# Mutating a minibinder against a gammaproteobacterial ATPase

The target was an ATPase from Gammaproteobacteria, or possibly one domain of it.

Target sequence: MEEKLRKFEQVKDVLEYSKDLHKALKELAEKMESQEQKAHVQLLLDYLKRHEDELADSLEKFEQGTQQHILDIWLPYPPDPKIEKKLQSLTVHSNMSMDEIVKIVMDFEDALIELYKESLNEIDDPHVQEVLQNLVQLEDMEKRRFAMNVARLQGI

Starting binder sequence: SSSRYRKALERVLRVFLPEEEIEEFMRAARNGDREELVRILKKMKYAFELDPEEIETLVFLVAGVSENEGDPDAQLDMDEMFSEVMQ

In silico complex, binder last:
Amino acid sequence: MEEKLRKFEQVKDVLEYSKDLHKALKELAEKMESQEQKAHVQLLLDYLKRHEDELADSLEKFEQGTQQHILDIWLPYPPDPKIEKKLQSLTVHSNMSMDEIVKIVMDFEDALIELYKESLNEIDDPHVQEVLQNLVQLEDMEKRRFAMNVARLQGI
Amino acid sequence: SSSRYRKALERVLRVFLPEEEIEEFMRAARNGDREELVRILKKMKYAFELDPEEIETLVFLVAGVSENEGDPDAQLDMDEMFSEVMQ
């Protein structure tokens, strides 16, 4: 007996999922640090941990600024768990390249943005659409910032 | 080593530009075509509201590609290119 009968989640659950994913990415970076890594990779991991913390905090502030009645709106489908399953299946090893780590992060950012965009296509409520559009913008801007900061680290 | 500037630049450009435009930009970098590079960077700056730090990063990477993969007689001056883009 479980929650099979409930097939919908609320807008607030999407925000919690997003925050949890960014915390999971931080935890992944910590796990990578527990292995022997090169100095430039360690600098990337230090940055990545801060970046993911800042994103989670930004999402929390965004949620706090969103009206409760919007947060309580029910969505037609729950989020696809594919992203969480991919995170859980990742193998962490010593001497990982910066390219490997950057690809992991960028792929998850893209998957999360795609999730929001897919949800936009299924929802007619304009207030929910605005929340999802703002989330896409937030994540896309942070993806830009991450890509630029990684480029600086690789140029060192 | 020389490939790291190319990889880094391509990765950043994929955030902003489709593949065809990335190929055009990389060709301009290898050719040392400063006028074309400044034109594209200004277009990106306006279209995406890039801040000076972002432009500095792109100019740094472009100069690296030009130096390592381009014509030695057509090398780019980072400070001049940055100044032109920011005008």

Every structure and every effect on binding described here was computed by a predictive model, and none was measured.

## Positions 53 and 54 on helix 4

With E54H, the binder was predicted to grip the target less well than the starting design, which served as the first template (the best design so far, on which each mutant was built). The mutation replaced Glu54, on the binder's fourth helix, with a mostly uncharged ring. Neither design could be placed reliably on the target, so there were no contacts to explain the decline. The template stayed as it was.

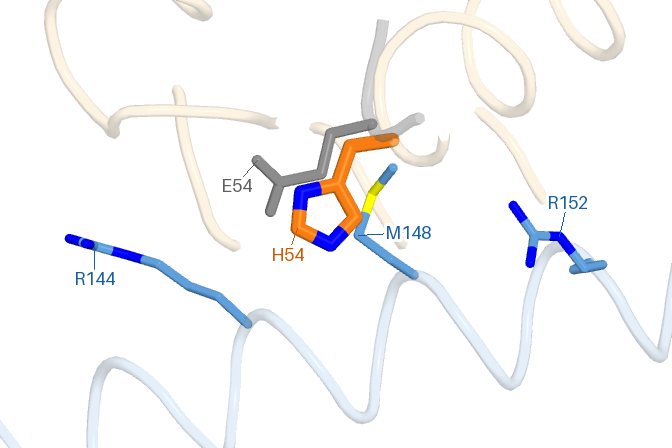
Close-up of E54H with target residues Arg144, Met148 and Arg152, showing the old side chain in gray, the new one in orange and the target's residues in blue. Here and below, any dashes link polar atoms that lie close in one sampled model; a bond that most other predictions lack is treated as absent in the text.

Given E53D, the next mutant was expected to roughly equal the template in binding. This mutation kept the negative charge at the neighboring position but shortened the side chain by a methylene group. The template offered no dependable placement for Glu53, and the new Asp53 only grazed the target's Arg152. So faint an encounter apparently added little, and the mutation was not kept.

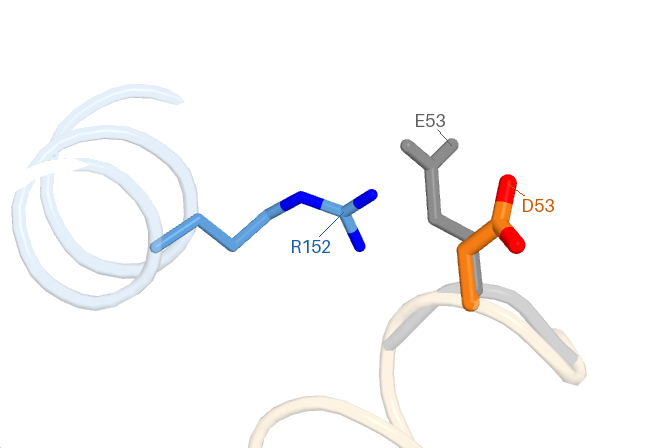
Close-up of E53D with the target's Arg152.

Introducing E53W left the predicted affinity about where it was. A large aromatic side chain now stood in for the acid, and the binder still had no settled position on the target. Two very different replacements had made little difference, suggesting that position 53 was not what limited this design. Glu53 remained.

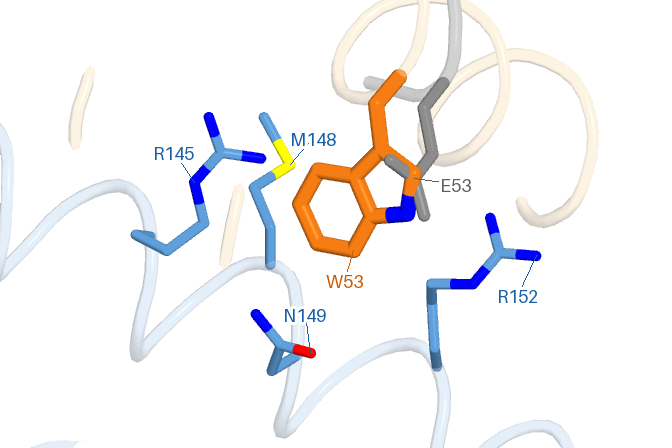
Close-up of E53W with target residues Arg145, Met148, Asn149 and Arg152.

## The phenylalanines and helix 4

For F48W, the computed change in binding was a decrease. The binder's Phe48, on helix 3, became a tryptophan, which is broader and carries a polar NH group. With the complex uncertain both before and after, the loss could not be traced to any contact. The mutation was dropped.

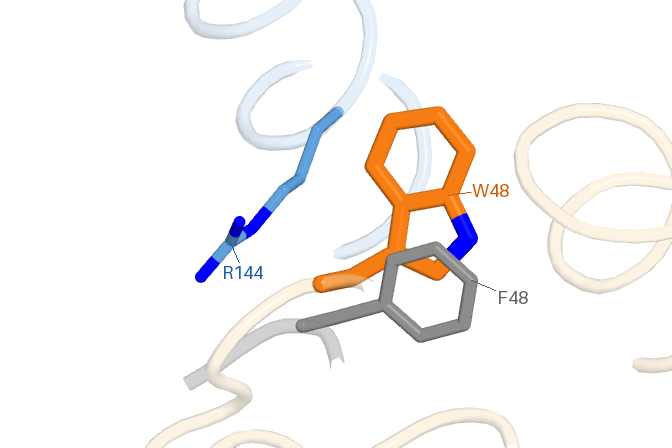
Close-up of F48W with the target's Arg144.

With F16W+L61I, the modelled grip was weaker than the template's. The first mutation enlarged an aromatic residue on helix 1, and the second moved the branch point of a helix 4 side chain closer to the backbone. Again there was no trustworthy arrangement to inspect, and either mutation could have been responsible. Neither was carried forward.

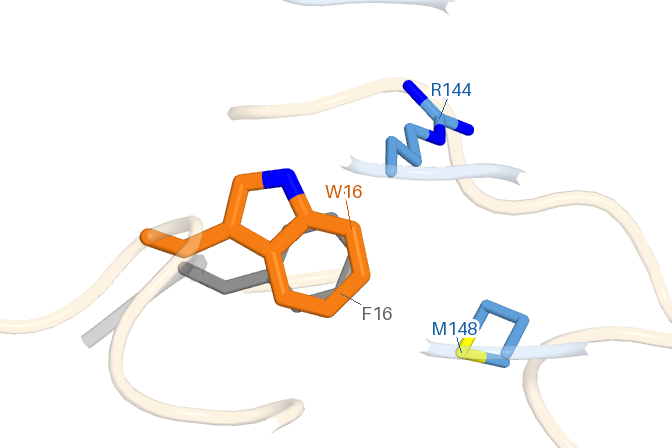
Close-up of F16W with target residues Arg144 and Met148.

Given E54D, the mutant was expected to surpass the template by a wide margin. Where the Glu54 design had never settled on the target, the binder now took up a defined position. Its Asp54 formed salt bridges with the target's Arg145 and Arg152 and rested against Met148.

An acid is a natural partner for arginines, but glutamate carries the same charge as aspartate, so charge alone could not account for the gain. The shorter side chain probably held its carboxylate at a more suitable distance, with less flexibility to give up on binding. Histidine, tried here earlier, had offered neither that charge nor that compact shape. The E54D mutant became the template.

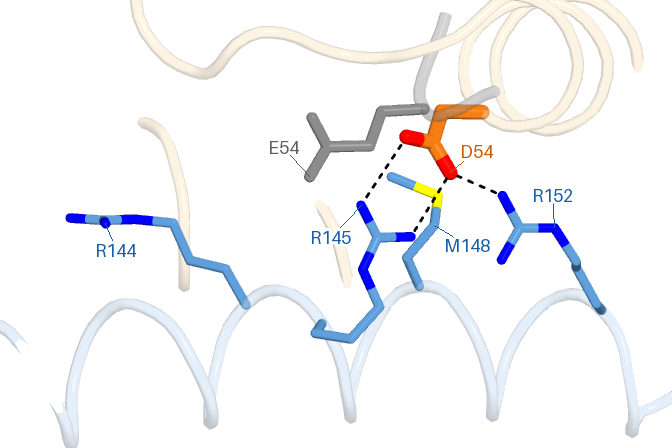
Close-up of E54D with target residues Arg144, Arg145, Met148 and Arg152.

## Along helix 1

Introducing A8I raised the predicted affinity further. The binder's Ala8 had only brushed the target's Gln154 and Ile156, whereas Ile8 sat against Ala151 and Gln154. Nearby, the binder's Arg4 gained a hydrogen bond to the backbone of Gln154. A small target residue such as alanine can leave a hollow on a helix surface, and isoleucine plausibly filled space that a methyl group could not reach. A8I joined E54D in the template.

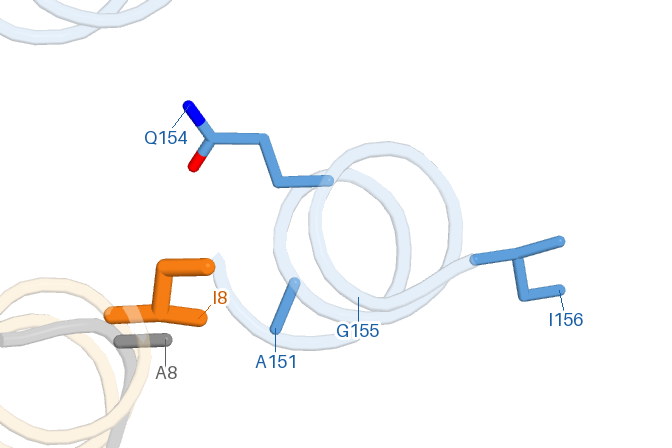
Close-up of A8I with target residues Ala151, Gln154, Gly155 and Ile156.

For V15I, the prediction was a steep decrease in binding. The binder's Val15 had nestled against the target's Lys143, Arg144 and Ala147. Ile15 kept Arg144 and Ala147 but traded Lys143 for Met106. The changes spread along the helix: the binder's Val12 lost its contact with the target's Met148, and the binder's Arg4 picked up a hydrogen bond to the backbone of Ile156.

Isoleucine is only one carbon larger than valine, but in a snug site that may have been enough to shift the whole helix. Added hydrophobic bulk, useful at position 8, seemed to have no room here. Val15 was retained.

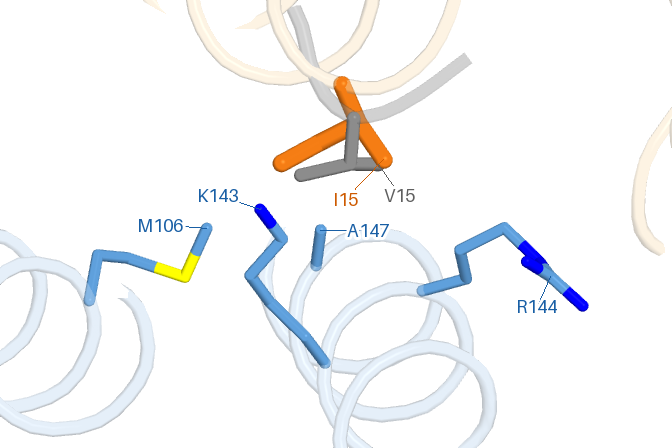
Close-up of V15I with target residues Met106, Lys143, Arg144 and Ala147.

With F16W, this time on its own, the binder was predicted to hold the target far less well. Trp16 lay against the target's Arg144 and Met148, just as Phe16 had, and the binder's Lys7 even gained a salt bridge with the target's Asp99. These contacts did not explain the loss. The larger ring may have fitted awkwardly between the same partners, which would also be consistent with the earlier result for F16W+L61I. The template kept Phe16.

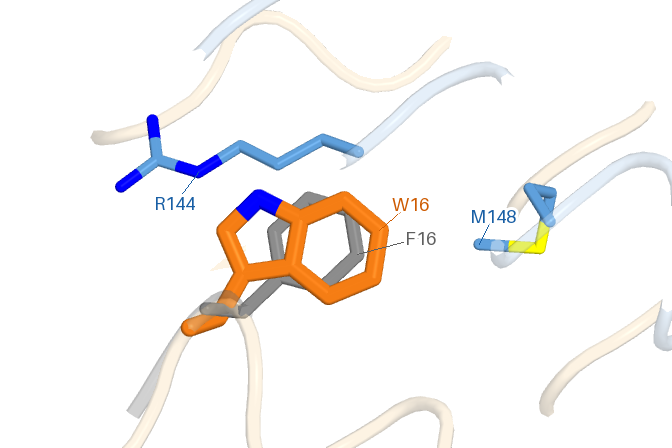
Close-up of F16W with target residues Arg144 and Met148.

## Helix 4 opposite Met148 and Arg152

Given E53A+L58D, the mutant was expected to fall far short of the template. The binder's Glu53 had made only glancing contact with the target's Arg152, while its Leu58 had pressed against Met148. After the mutations, the binder no longer docked in any reliable way.

L58D was the likelier cause, because it put a charge where a hydrophobic side chain had met methionine, and stripping water from an unpaired charge is costly. The mutations were not tested separately, however, so the loss of the acid at 53 may have contributed. Both were discarded.

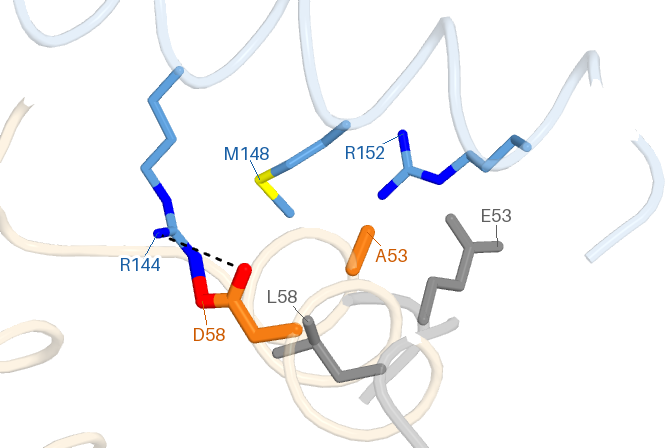
Close-up of E53A+L58D with target residues Arg144, Met148 and Arg152.

Introducing D54V sharply lowered the predicted affinity. The binder's Asp54 had paired with the target's Arg145 and Arg152 while touching Met148, and with Val54 the complex lost its defined arrangement. Valine is similarly compact and might have suited the methionine, but it has no charge to offer an arginine. Taken with the glutamate and histidine results, this suggested that the position needed a side chain both short and acidic. Asp54 stayed.

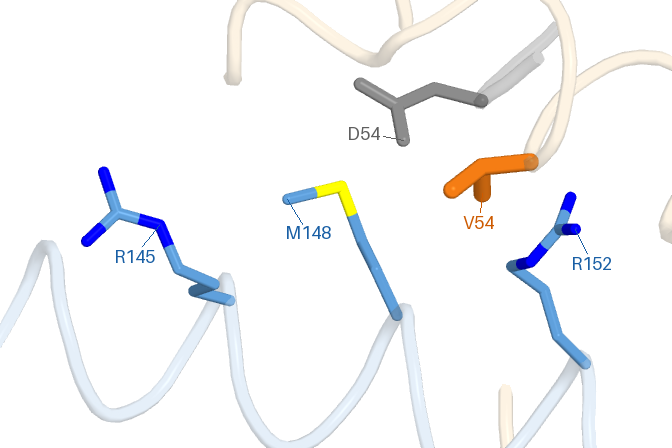
Close-up of D54V with target residues Arg145, Met148 and Arg152.

## Helix 1 and the neighboring helices

For I8M+F48P, computed binding dropped substantially. The binder's Met8 kept the contact with the target's Gln154 but lost the one Ile8 had made with Ala151. Phe48 had leaned on the target's Arg144, and Pro48 found no lasting partner. New contacts did not compensate: the binder's Lys7 and Glu49 formed salt bridges with the target's Asp99 and Arg144, respectively, and its Leu50 reached Met148.

Flexible methionine may have filled the space by Ala151 less well than isoleucine. Proline removed an aromatic ring and, lacking a backbone NH, could also have distorted helix 3. The loss could not be divided between the two mutations, and neither was kept.

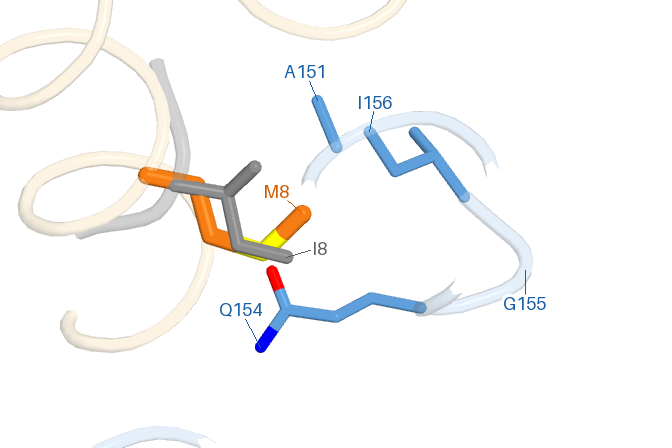
Close-up of I8M with target residues Ala151, Gln154, Gly155 and Ile156.

With V12W, the predicted grip was much weaker. The binder's Val12 had fitted against the target's Met148 and Ala151, in the middle of the contacting face of helix 1. With Trp12, no convincing placement of the binder remained. The helices probably approached too closely here to admit an indole ring, and the template kept its valine.

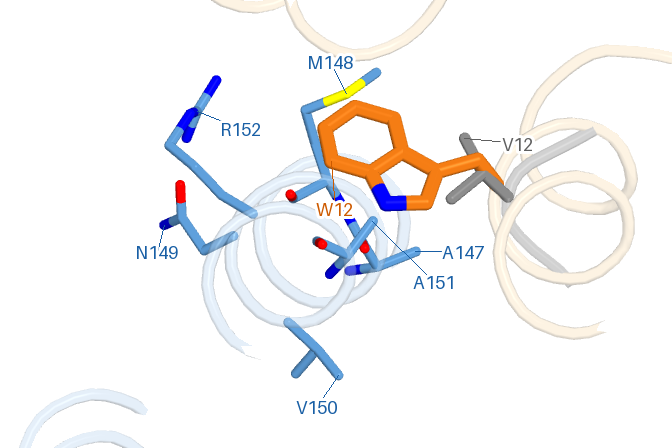
Close-up of V12W, with the mutant overlaid on the template's pose, showing target residues Ala147 through Arg152.

Given V15A+E53D, the mutant was expected to bind about as well as the template. The binder's Ala15 still met the target's Arg144 but no longer reached Lys143 or Ala147, as Val15 had. Asp53, like Glu53, merely skimmed the target's Arg152. Position 15 thus appeared to tolerate shrinking much better than growing, although opposing effects of the two mutations could not be excluded. The template was unchanged.

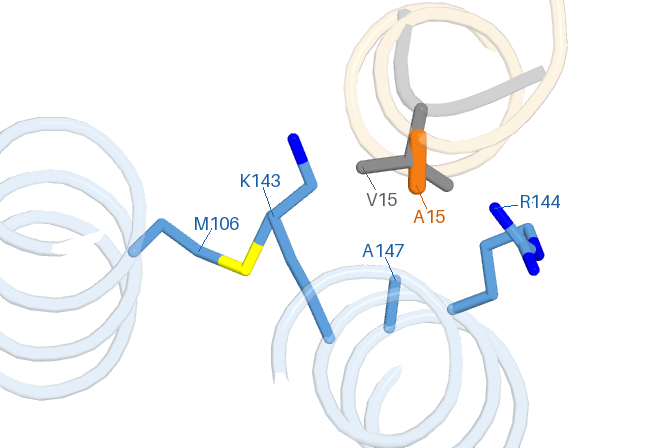
Close-up of V15A with target residues Met106, Lys143, Arg144 and Ala147.

Introducing K7R+K43R raised the predicted affinity. Neither binder lysine had held a persistent contact with the target in the template. Arg7, on helix 1, now formed a salt bridge with the target's Asp99, and the binder's Arg11 came to rest against Met106. Arg43, on helix 3, still had no steady partner.

Arginine's flat guanidinium group can engage both oxygens of a carboxylate, which made K7R the more plausible contributor, though no mutant isolated it. Lys7 had also reached Asp99 in mutants that scored poorly, so such a bridge probably helped only when the rest of the interface fitted. Both mutations were carried forward.

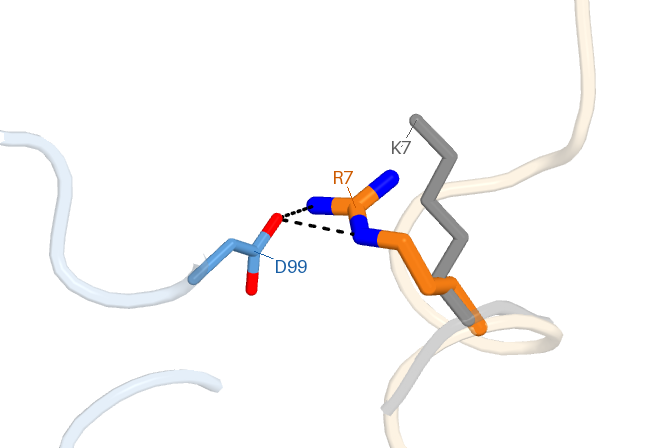
Close-up of K7R with the target's Asp99.

## The whole interface

The best design overall carried K7R+A8I+K43R+E54D. It was predicted to bind far better than the starting design, with a confidently modelled interface.

Final binder sequence: SSSRYRRILERVLRVFLPEEEIEEFMRAARNGDREELVRILKRMKYAFELDPEDIETLVFLVAGVSENEGDPDAQLDMDEMFSEVMQ

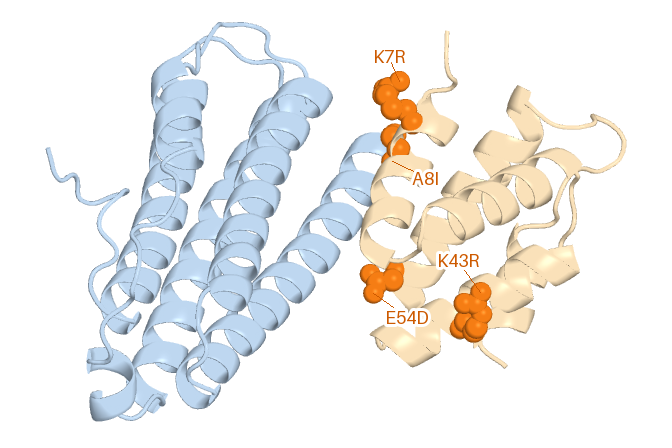
The whole final complex, with the target in pale blue, the binder in pale orange and the side chains that differ from the start as orange spheres.

The predictions favored a binder that covered the target's helical surface from Lys143 to Gly155 with closely fitting hydrophobic side chains. The target's Met148 was central, surrounded by the binder's Val12, Phe16, Asp54, Thr57 and Leu58. Helix 1 did best with isoleucine at 8 against Ala151 and Gln154, valine at 12, a residue no larger than valine at 15 beside Ala147, and phenylalanine at 16. The binder's Phe48 added contact with the target's Arg144, and its Phe60 lay over Gly155.

Around this core, the predictions favored complementary charges. The binder's Arg7 and Arg11 paired with the target's Asp99. Arg11 also lay along Val102 and Met106 and hydrogen-bonded to Gln154, whose backbone was held by the binder's Arg4. On helix 4, aspartate at 54 gave the largest predicted gain. Its salt bridges to the target's Arg145 and Arg152 were not evident in the final model, however, where it rested on Met148 and the binder's Glu53 paired with Arg152. The computed preference for a short acid at 54 was therefore clearer than its exact partners.

The predictions argued against tryptophan at 12, 16 or 48, isoleucine at 15, and histidine, valine or the longer glutamate at 54. Less firmly, because they appeared only in double mutants, they also disfavored a charge at 58, proline at 48 and methionine at 8.